The target was a CCCH zinc finger protein from Lamiales, possibly a single domain of it: MLLQMNGNKEFDVPSLTLKESSGLELTHDDFHDLLDEALYESDDFRMYGYKVTRCPRRYRHNWMSCPFMHFGEKARRRDPRLYNYVGILCPDHKDGMCLRGDSCVFAHGAFEHWLHPDKYRTRMCNARAFCSRRVCFFAHSVQELRQETCYPWY

The starting design was a 66-residue minibinder: MSLKERFKKIIKYAEKNEIKDPIGKKILNILKRKVEKYSDEELKKIEDTLEHLRIFLRIFVPGLPQ

The predicted pose of the binder on its target:
Amino acid sequence: MLLQMNGNKEFDVPSLTLKESSGLELTHDDFHDLLDEALYESDDFRMYGYKVTRCPRRYRHNWMSCPFMHFGEKARRRDPRLYNYVGILCPDHKDGMCLRGDSCVFAHGAFEHWLHPDKYRTRMCNARAFCSRRVCFFAHSVQELRQETCYPWY
Amino acid sequence: MSLKERFKKIIKYAEKNEIKDPIGKKILNILKRKVEKYSDEELKKIEDTLEHLRIFLRIFVPGLPQ
């Protein structure tokens, strides 16, 4: 996976350094940037944090390049641990709207659907090693494949 | 309660939950090192960083205390 984040200029803002003589410490802003980059590598972040966790940034930035949730953003995901919805795409979620709102038991949009713990990386990615997606829903090796959850209510 | 004491409690809670995700483990270790190494005065200077680490750690440890 590429280490470059969407809009890297927004994550590379120079900042005051908080260092010790050992040279092992990162600056405040370097810390934040490195944590964001590391989070993208985490399956748990993708399933439970991506566009779910409220953005901790206090400065203006490009929301489309940010992995965190901003109120009013269309890309917002409901937390699959707190909202009782399943990894099945909602048939009634047209034009970004579903009359059941946040109480709906079906996933709203591709990110709620494919990043759901029941669906995430249950399919192989066609691009395999050449995938350039920052947040890819699919497995890039057999070792990454996860077992799909079957729902008993057919 | 001091900032150091607050984060020691958060770390203890997270350790009980046996984080399995490698990134979550890294975040916990960074938090532990900062809290053990720095004084309360020094921790106050990086309080925003500590809070961000807590917010991220909660992704891996449901129910992590505030």

The site combined helical and loop segments of the target. On the binder's third helix, Phe56 lay against target Leu35, Pro56 and Phe68, and Ile59 against target Phe45 and Gly49. Nearby, binder Asp21 and Ile23 met target Ser42. All structures and changes in binding described here were computed, not measured. Each design was compared with the parent sequence, meaning the best one up to that point.

The first change, F56W, replaced the aromatic ring resting on target Leu35, Pro56 and Phe68. The design ranked about level with the parent, which was retained. The pose shifted, and tryptophan reached target Phe31 while leaving Pro56, so the larger ring appeared to trade one nonpolar contact for another.

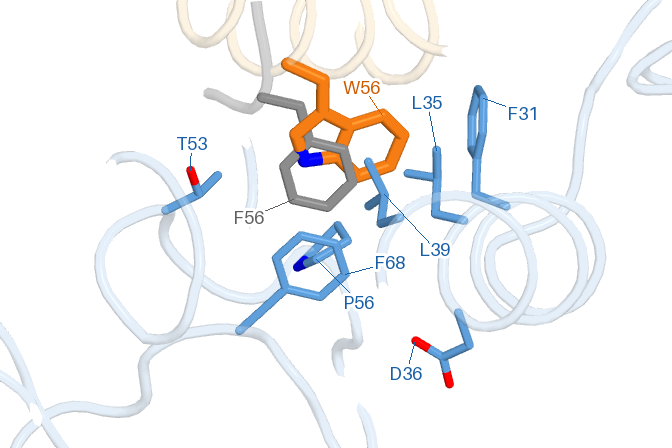
F56W beside target Phe31, Leu35, Pro56 and Phe68, with the old side chain gray, the new one orange and the target's residues blue. Dashes in these pictures mark polar contacts in a single prediction; the text follows the consensus of the predictions, so the two can differ.

I55W enlarged a third-helix residue that only grazed target Thr53. This design ranked worse and had no reliable docked pose. The bulky indole may have been hard to accommodate at the rim of the interface.

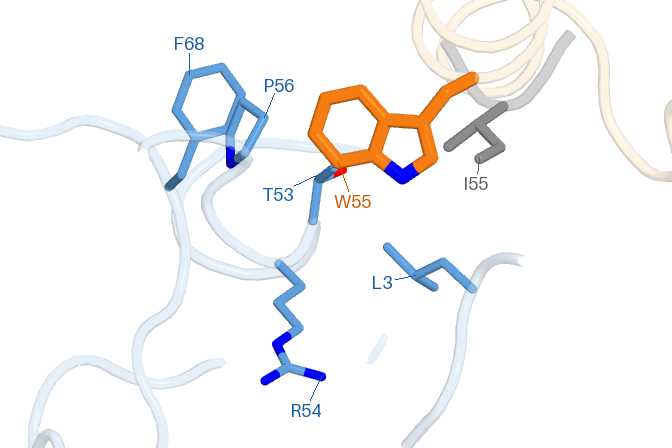
I55W near target Thr53, Pro56 and Phe68.

K37F in the second helix and L53G in the third were made together, at positions with no stable target contact. The pair was predicted to diminish binding, and the complex could not be modelled with confidence. Glycine can destabilize a helix and exposed phenylalanine is poorly solvated, but the effects could not be separated.

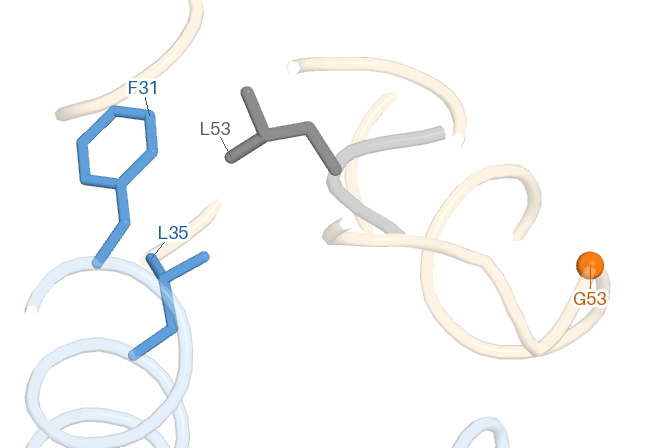
L53G, placed on the parent's pose, near target Phe31 and Leu35.

In I59M, the outgoing isoleucine packed against target Phe45 and Gly49, and its backbone hydrogen-bonded to target Arg81. Methionine ranked worse, with no dependable pose. It is also hydrophobic, so the loss suggested that this patch preferred isoleucine's compact shape to a long, flexible chain.

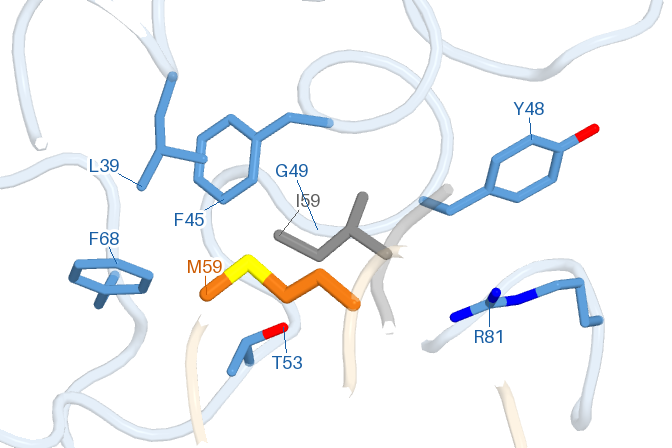
I59M among target Phe45, Tyr48, Gly49 and Arg81.

K34Q removed a positive charge from the second helix, where the lysine brushed target Glu25. The design ranked better and became the parent sequence. Glutamine made no persistent contact in this model, but the pose moved and binder His52 gained a hydrogen bond to target His32. The benefit may have come indirectly, through the way the binder was seated.

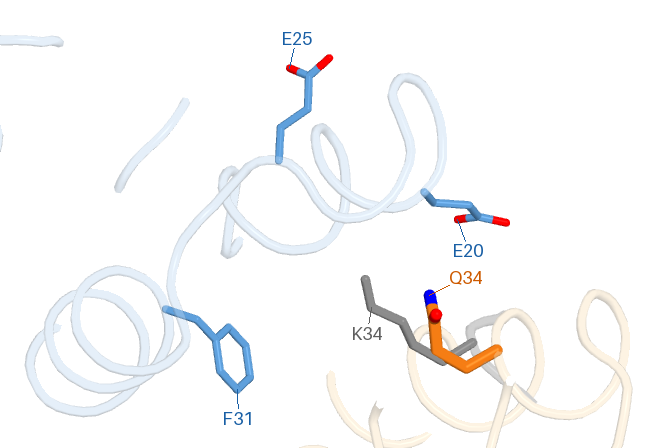
K34Q near target Glu20, Glu25 and Phe31.

Two third-helix changes followed together, K44E and F56K. Binder Lys44 had no lasting target contact, while Phe56 lay against target Leu35, Leu39, Pro56 and Phe68. The pair was predicted to boost binding greatly, and both were carried forward.

Glu44 stayed clear of the target. Lys56 formed a salt bridge with target Asp36 and a hydrogen bond to His32, while still packing against Leu39 and Phe68. Binder Ile46 and Thr49 settled against target His28 and His32 respectively, although the hydrogen bond from binder His52 to His32 was lost. Lysine plausibly suited this spot because its hydrocarbon stem could cover nonpolar surface while its charged tip reached the acid. The gain nevertheless belonged to the pair, as neither change was made alone.

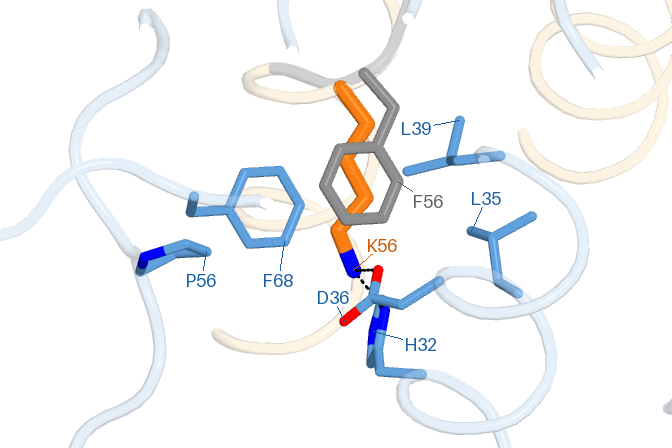
F56K beside target His32, Asp36, Leu39 and Phe68.

I59E put a carboxylate where isoleucine now touched target Phe45, Tyr48, Gly49 and Thr53. It ranked far worse, and no convincing complex emerged. Burying a charge against this largely nonpolar patch was probably costly, even with target Arg81 close by.

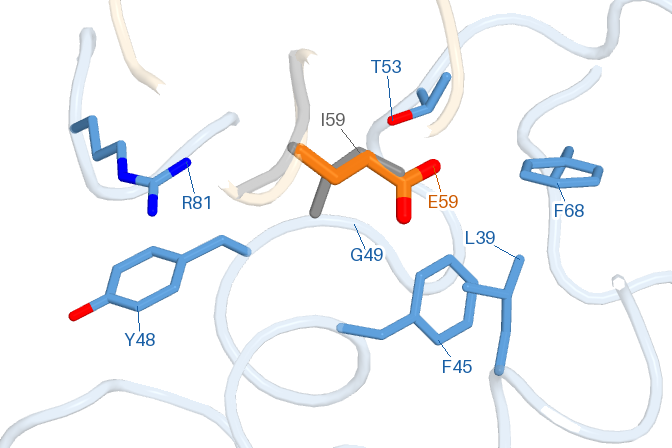
I59E, placed on the parent's pose, near target Phe45, Tyr48, Gly49 and Arg81.

K56N shortened and neutralized the side chain that bonded to target Asp36 and His32 and lay along Leu39 and Phe68. Predicted binding diminished. Asparagine kept only the Leu39 contact. Binder Thr49 picked up a hydrogen bond to target His32, and binder His52 exchanged its bond to the target Pro56 backbone for one to Asp36. These apparently did not make up for lysine's reach and charge.

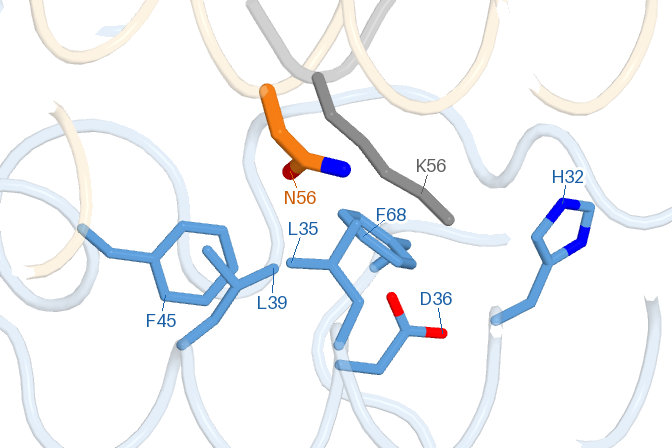
K56N near target His32, Asp36 and Leu39.

Y38Q altered a binder loop residue that lightly touched target Thr17. The ranking was essentially unchanged, and the parent was kept. Glutamine had no regular partner, and binder Ile46 and Thr49 lost their packing on target His28 and His32. The tyrosine seemed to contribute little.

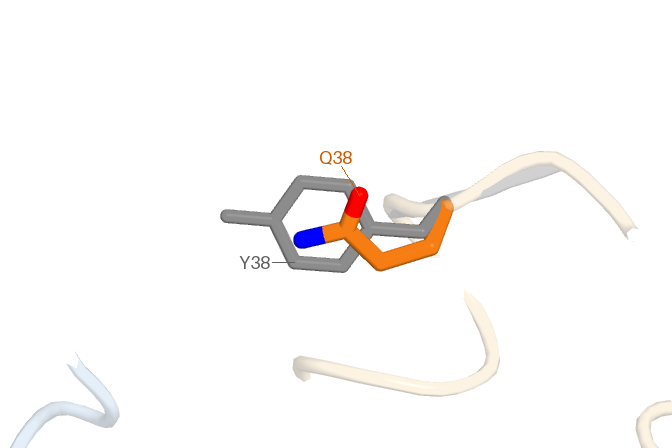
Y38Q, with the old binder laid onto the new pose and no target residue close enough to draw.

Q34E added a negative charge at a position that had no consistent target contact in the parent. The design ranked far worse and lacked a trustworthy pose. Repulsion from acidic target residues such as Glu25 was possible, but the contacts did not establish a cause.

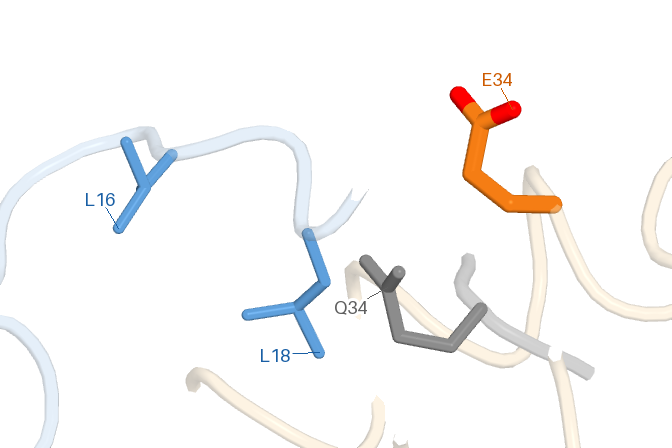
Q34E, placed on the parent's pose, near target Leu16 and Leu18.

H52Y replaced a third-helix histidine that sat between target His32 and Pro56 and hydrogen-bonded to the proline's backbone. A large drop in binding was predicted, with the pose left uncertain. Tyrosine was probably too long to fit the same space and reproduce that bond.

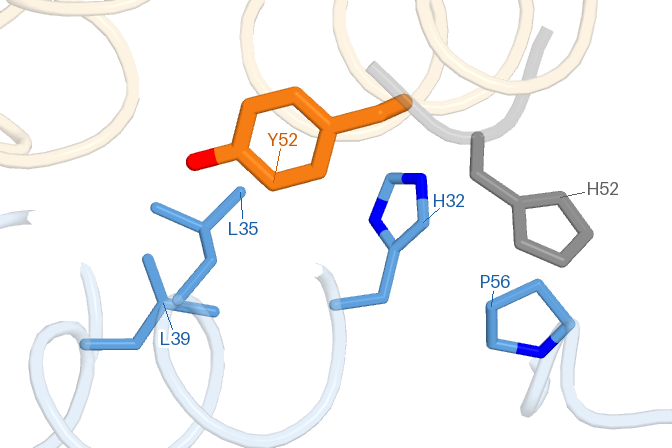
H52Y, placed on the parent's pose, near target His32 and Pro56.

With T49I, a methyl-bearing, nonpolar branch took the place of the hydroxyl of a threonine that hydrogen-bonded to target His28 and packed on His32. This ranked far worse, and the binder was not confidently placed. Isoleucine added bulk and could offer no side-chain hydrogen bond, either of which could have been unwelcome beside these histidines.

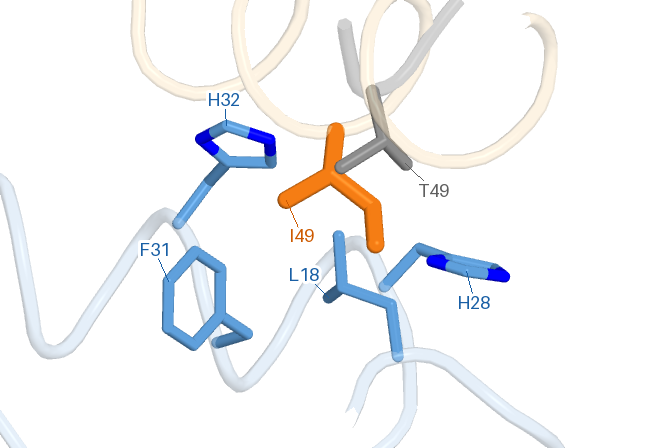
T49I, placed on the parent's pose, near target His28 and His32.

The next design combined I55V and I59L. Binder Ile55 skimmed target Thr53 and Pro56, while Ile59 occupied the patch around target Phe45 and Tyr48. Together the changes were predicted to diminish binding sharply, and no reliable pose was found. A strict shape requirement at binder position 59 would agree with the methionine result, but the valine might also have been responsible.

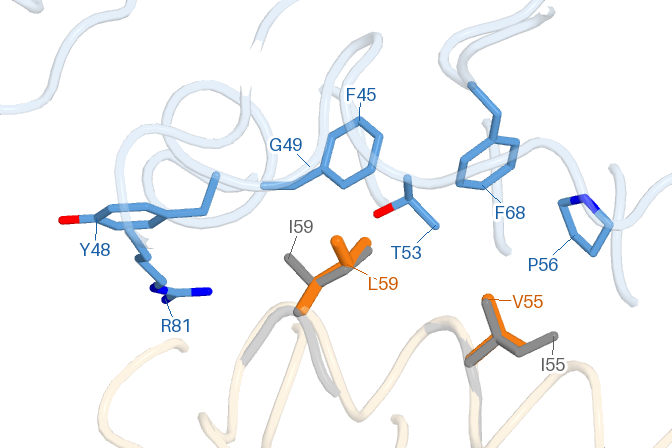
I55V and I59L, placed on the parent's pose, near target Phe45, Tyr48, Thr53 and Pro56.

I27S trimmed a second-helix residue that packed against target Leu35. The design ranked far worse. Serine made no sustained contact, the pose shifted, and packing was lost between binder Ile46 and target His28 and between binder Lys56 and target Phe68. The isoleucine likely served as a hydrophobic support that helped position the third helix too.

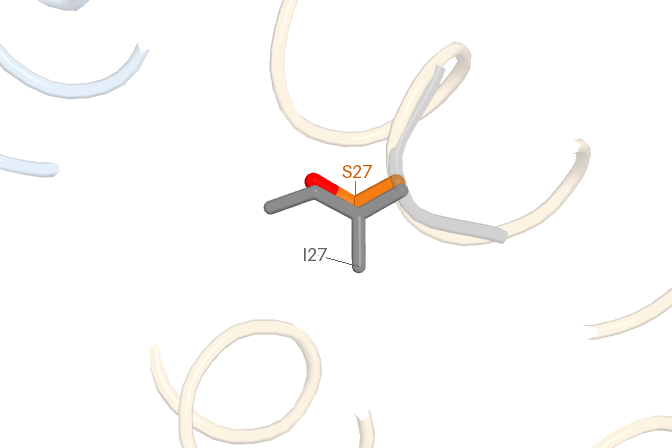
I27S, with the old binder laid onto the new pose and no target residue close enough to draw.

T49S removed a methyl group from the threonine that bonded to target His28 and rested on His32. It ranked better and became the new parent sequence. Serine packed against His28 and hydrogen-bonded to His32 through both side chain and backbone, while binder Ile30 gained contact with target Val13. Given the isoleucine result, a small side chain with a hydroxyl seemed to let the helix sit more snugly against the histidines.

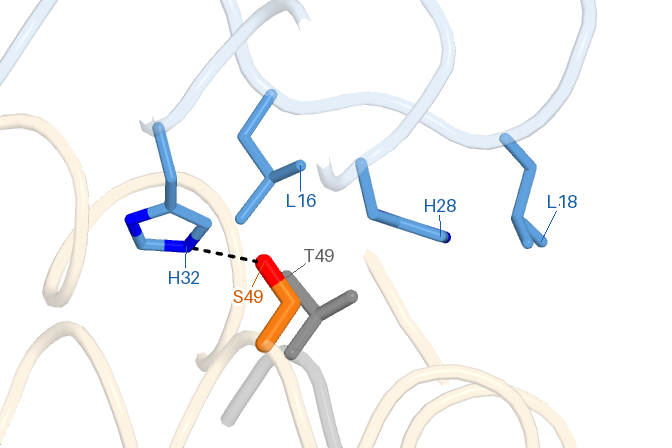
T49S beside target His28 and His32.

K26S shortened a second-helix lysine that made only glancing contact with target Phe11. Binding was predicted to diminish greatly. Serine did pack against Phe11, but in a shifted pose. The contacts did not explain the loss, though serine's weaker helix preference or the missing charge may have mattered.

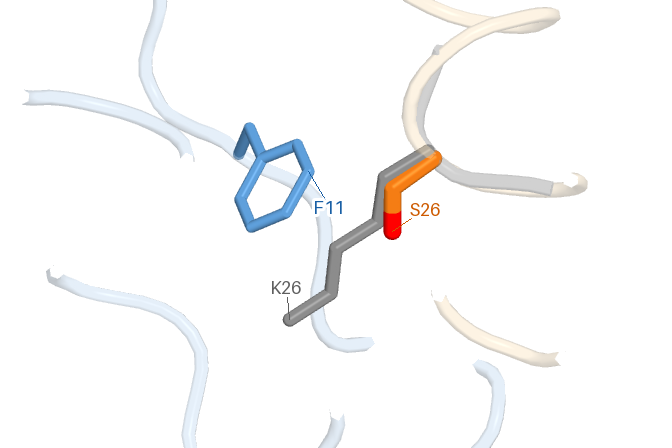
K26S near target Phe11, with the old binder laid onto the new pose.

Q34N took one methylene from the glutamine, which in the current parent lay against target Leu16. The design ranked far worse, without a credible pose. Asparagine may have fallen short of the leucine, and it is less favorable in helices. With lysine and glutamate also ranking below glutamine, both length and neutrality appeared to matter.

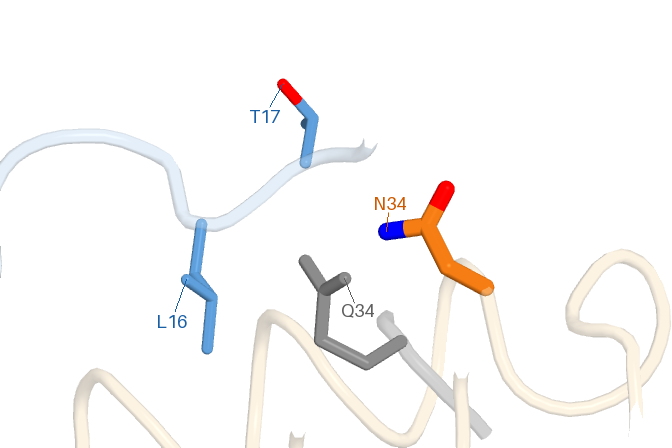
Q34N, placed on the parent's pose, near target Leu16 and Thr17.

K56Q substituted a neutral amide for the lysine that paired with target Asp36 and also contacted His32, Leu39 and Phe68. The result ranked worse. Glutamine hydrogen-bonded to Asp36 and packed on Leu35, but lost the other contacts. Binder His52 also bonded to Asp36 and binder Ile55 packed on target Pro56, whereas binder Ser49 and Ile30 gave up some of their contacts. As with asparagine, hydrogen bonding seemed an incomplete substitute for a salt bridge on a long stem.

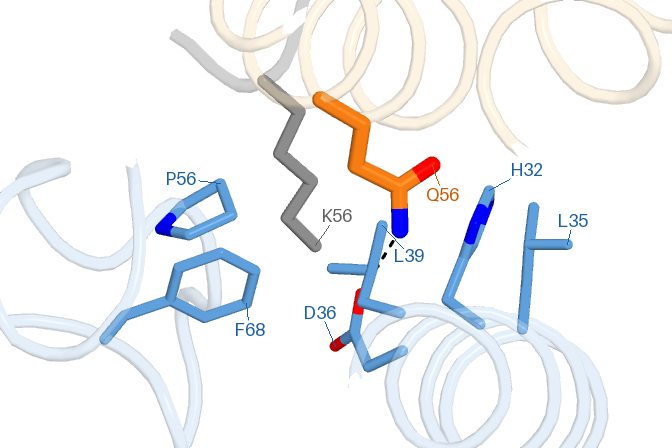
K56Q near target His32, Leu35 and Asp36.

D48N neutralized a third-helix aspartate that formed a salt bridge with target Arg58. It was predicted to diminish binding severely, and the pose became unreliable. Because asparagine is nearly the same size, the lost charge was the likeliest cause.

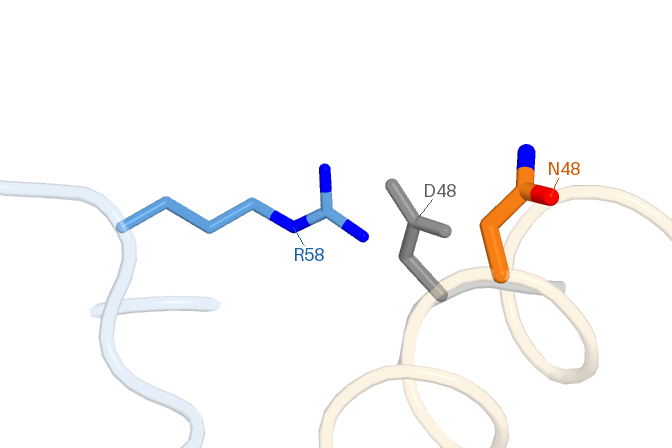
D48N, placed on the parent's pose, near target Arg58.

The best design overall carried K34Q, K44E, T49S and F56K. It ranked far better than the start, and its interface was predicted with confidence.

Its sequence was: MSLKERFKKIIKYAEKNEIKDPIGKKILNILKRQVEKYSDEELEKIEDSLEHLRIKLRIFVPGLPQ

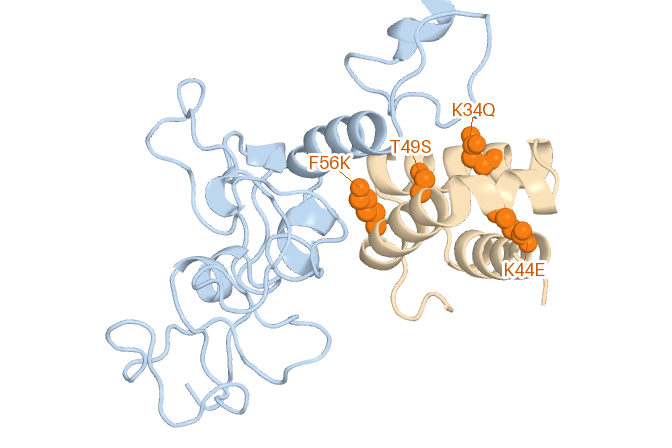
The final complex, with the target pale blue, the binder pale orange and the side chains that differ from the start as orange spheres.

For this target, the predictions favored a third helix that matched charges and fitted closely. They preferred a long, positive lysine at binder position 56 for target Asp36, and an acid at 48 for target Arg58. Between these, they favored a small hydroxyl side chain at 49 against target His28 and His32, and histidine at 52 beside the target Pro56 backbone. Nonpolar support came from binder Ile59 on target Phe45, Tyr48 and Gly49, and from binder Ile27 on target Leu35. Neutral glutamine was preferred at binder position 34, near target Leu16. Binder Asp21, Ile23, Ile30, Ile46, Phe60 and Pro62 also made contacts but were never varied.

The predictions argued against neutral amides at binder positions 48 and 56, extra bulk at 49, 52 or 55, and a charge or a more flexible chain at 59. They also disfavored an acid at 34 and shorter side chains at 26, 27 or 34, even where the original residue touched the target only lightly.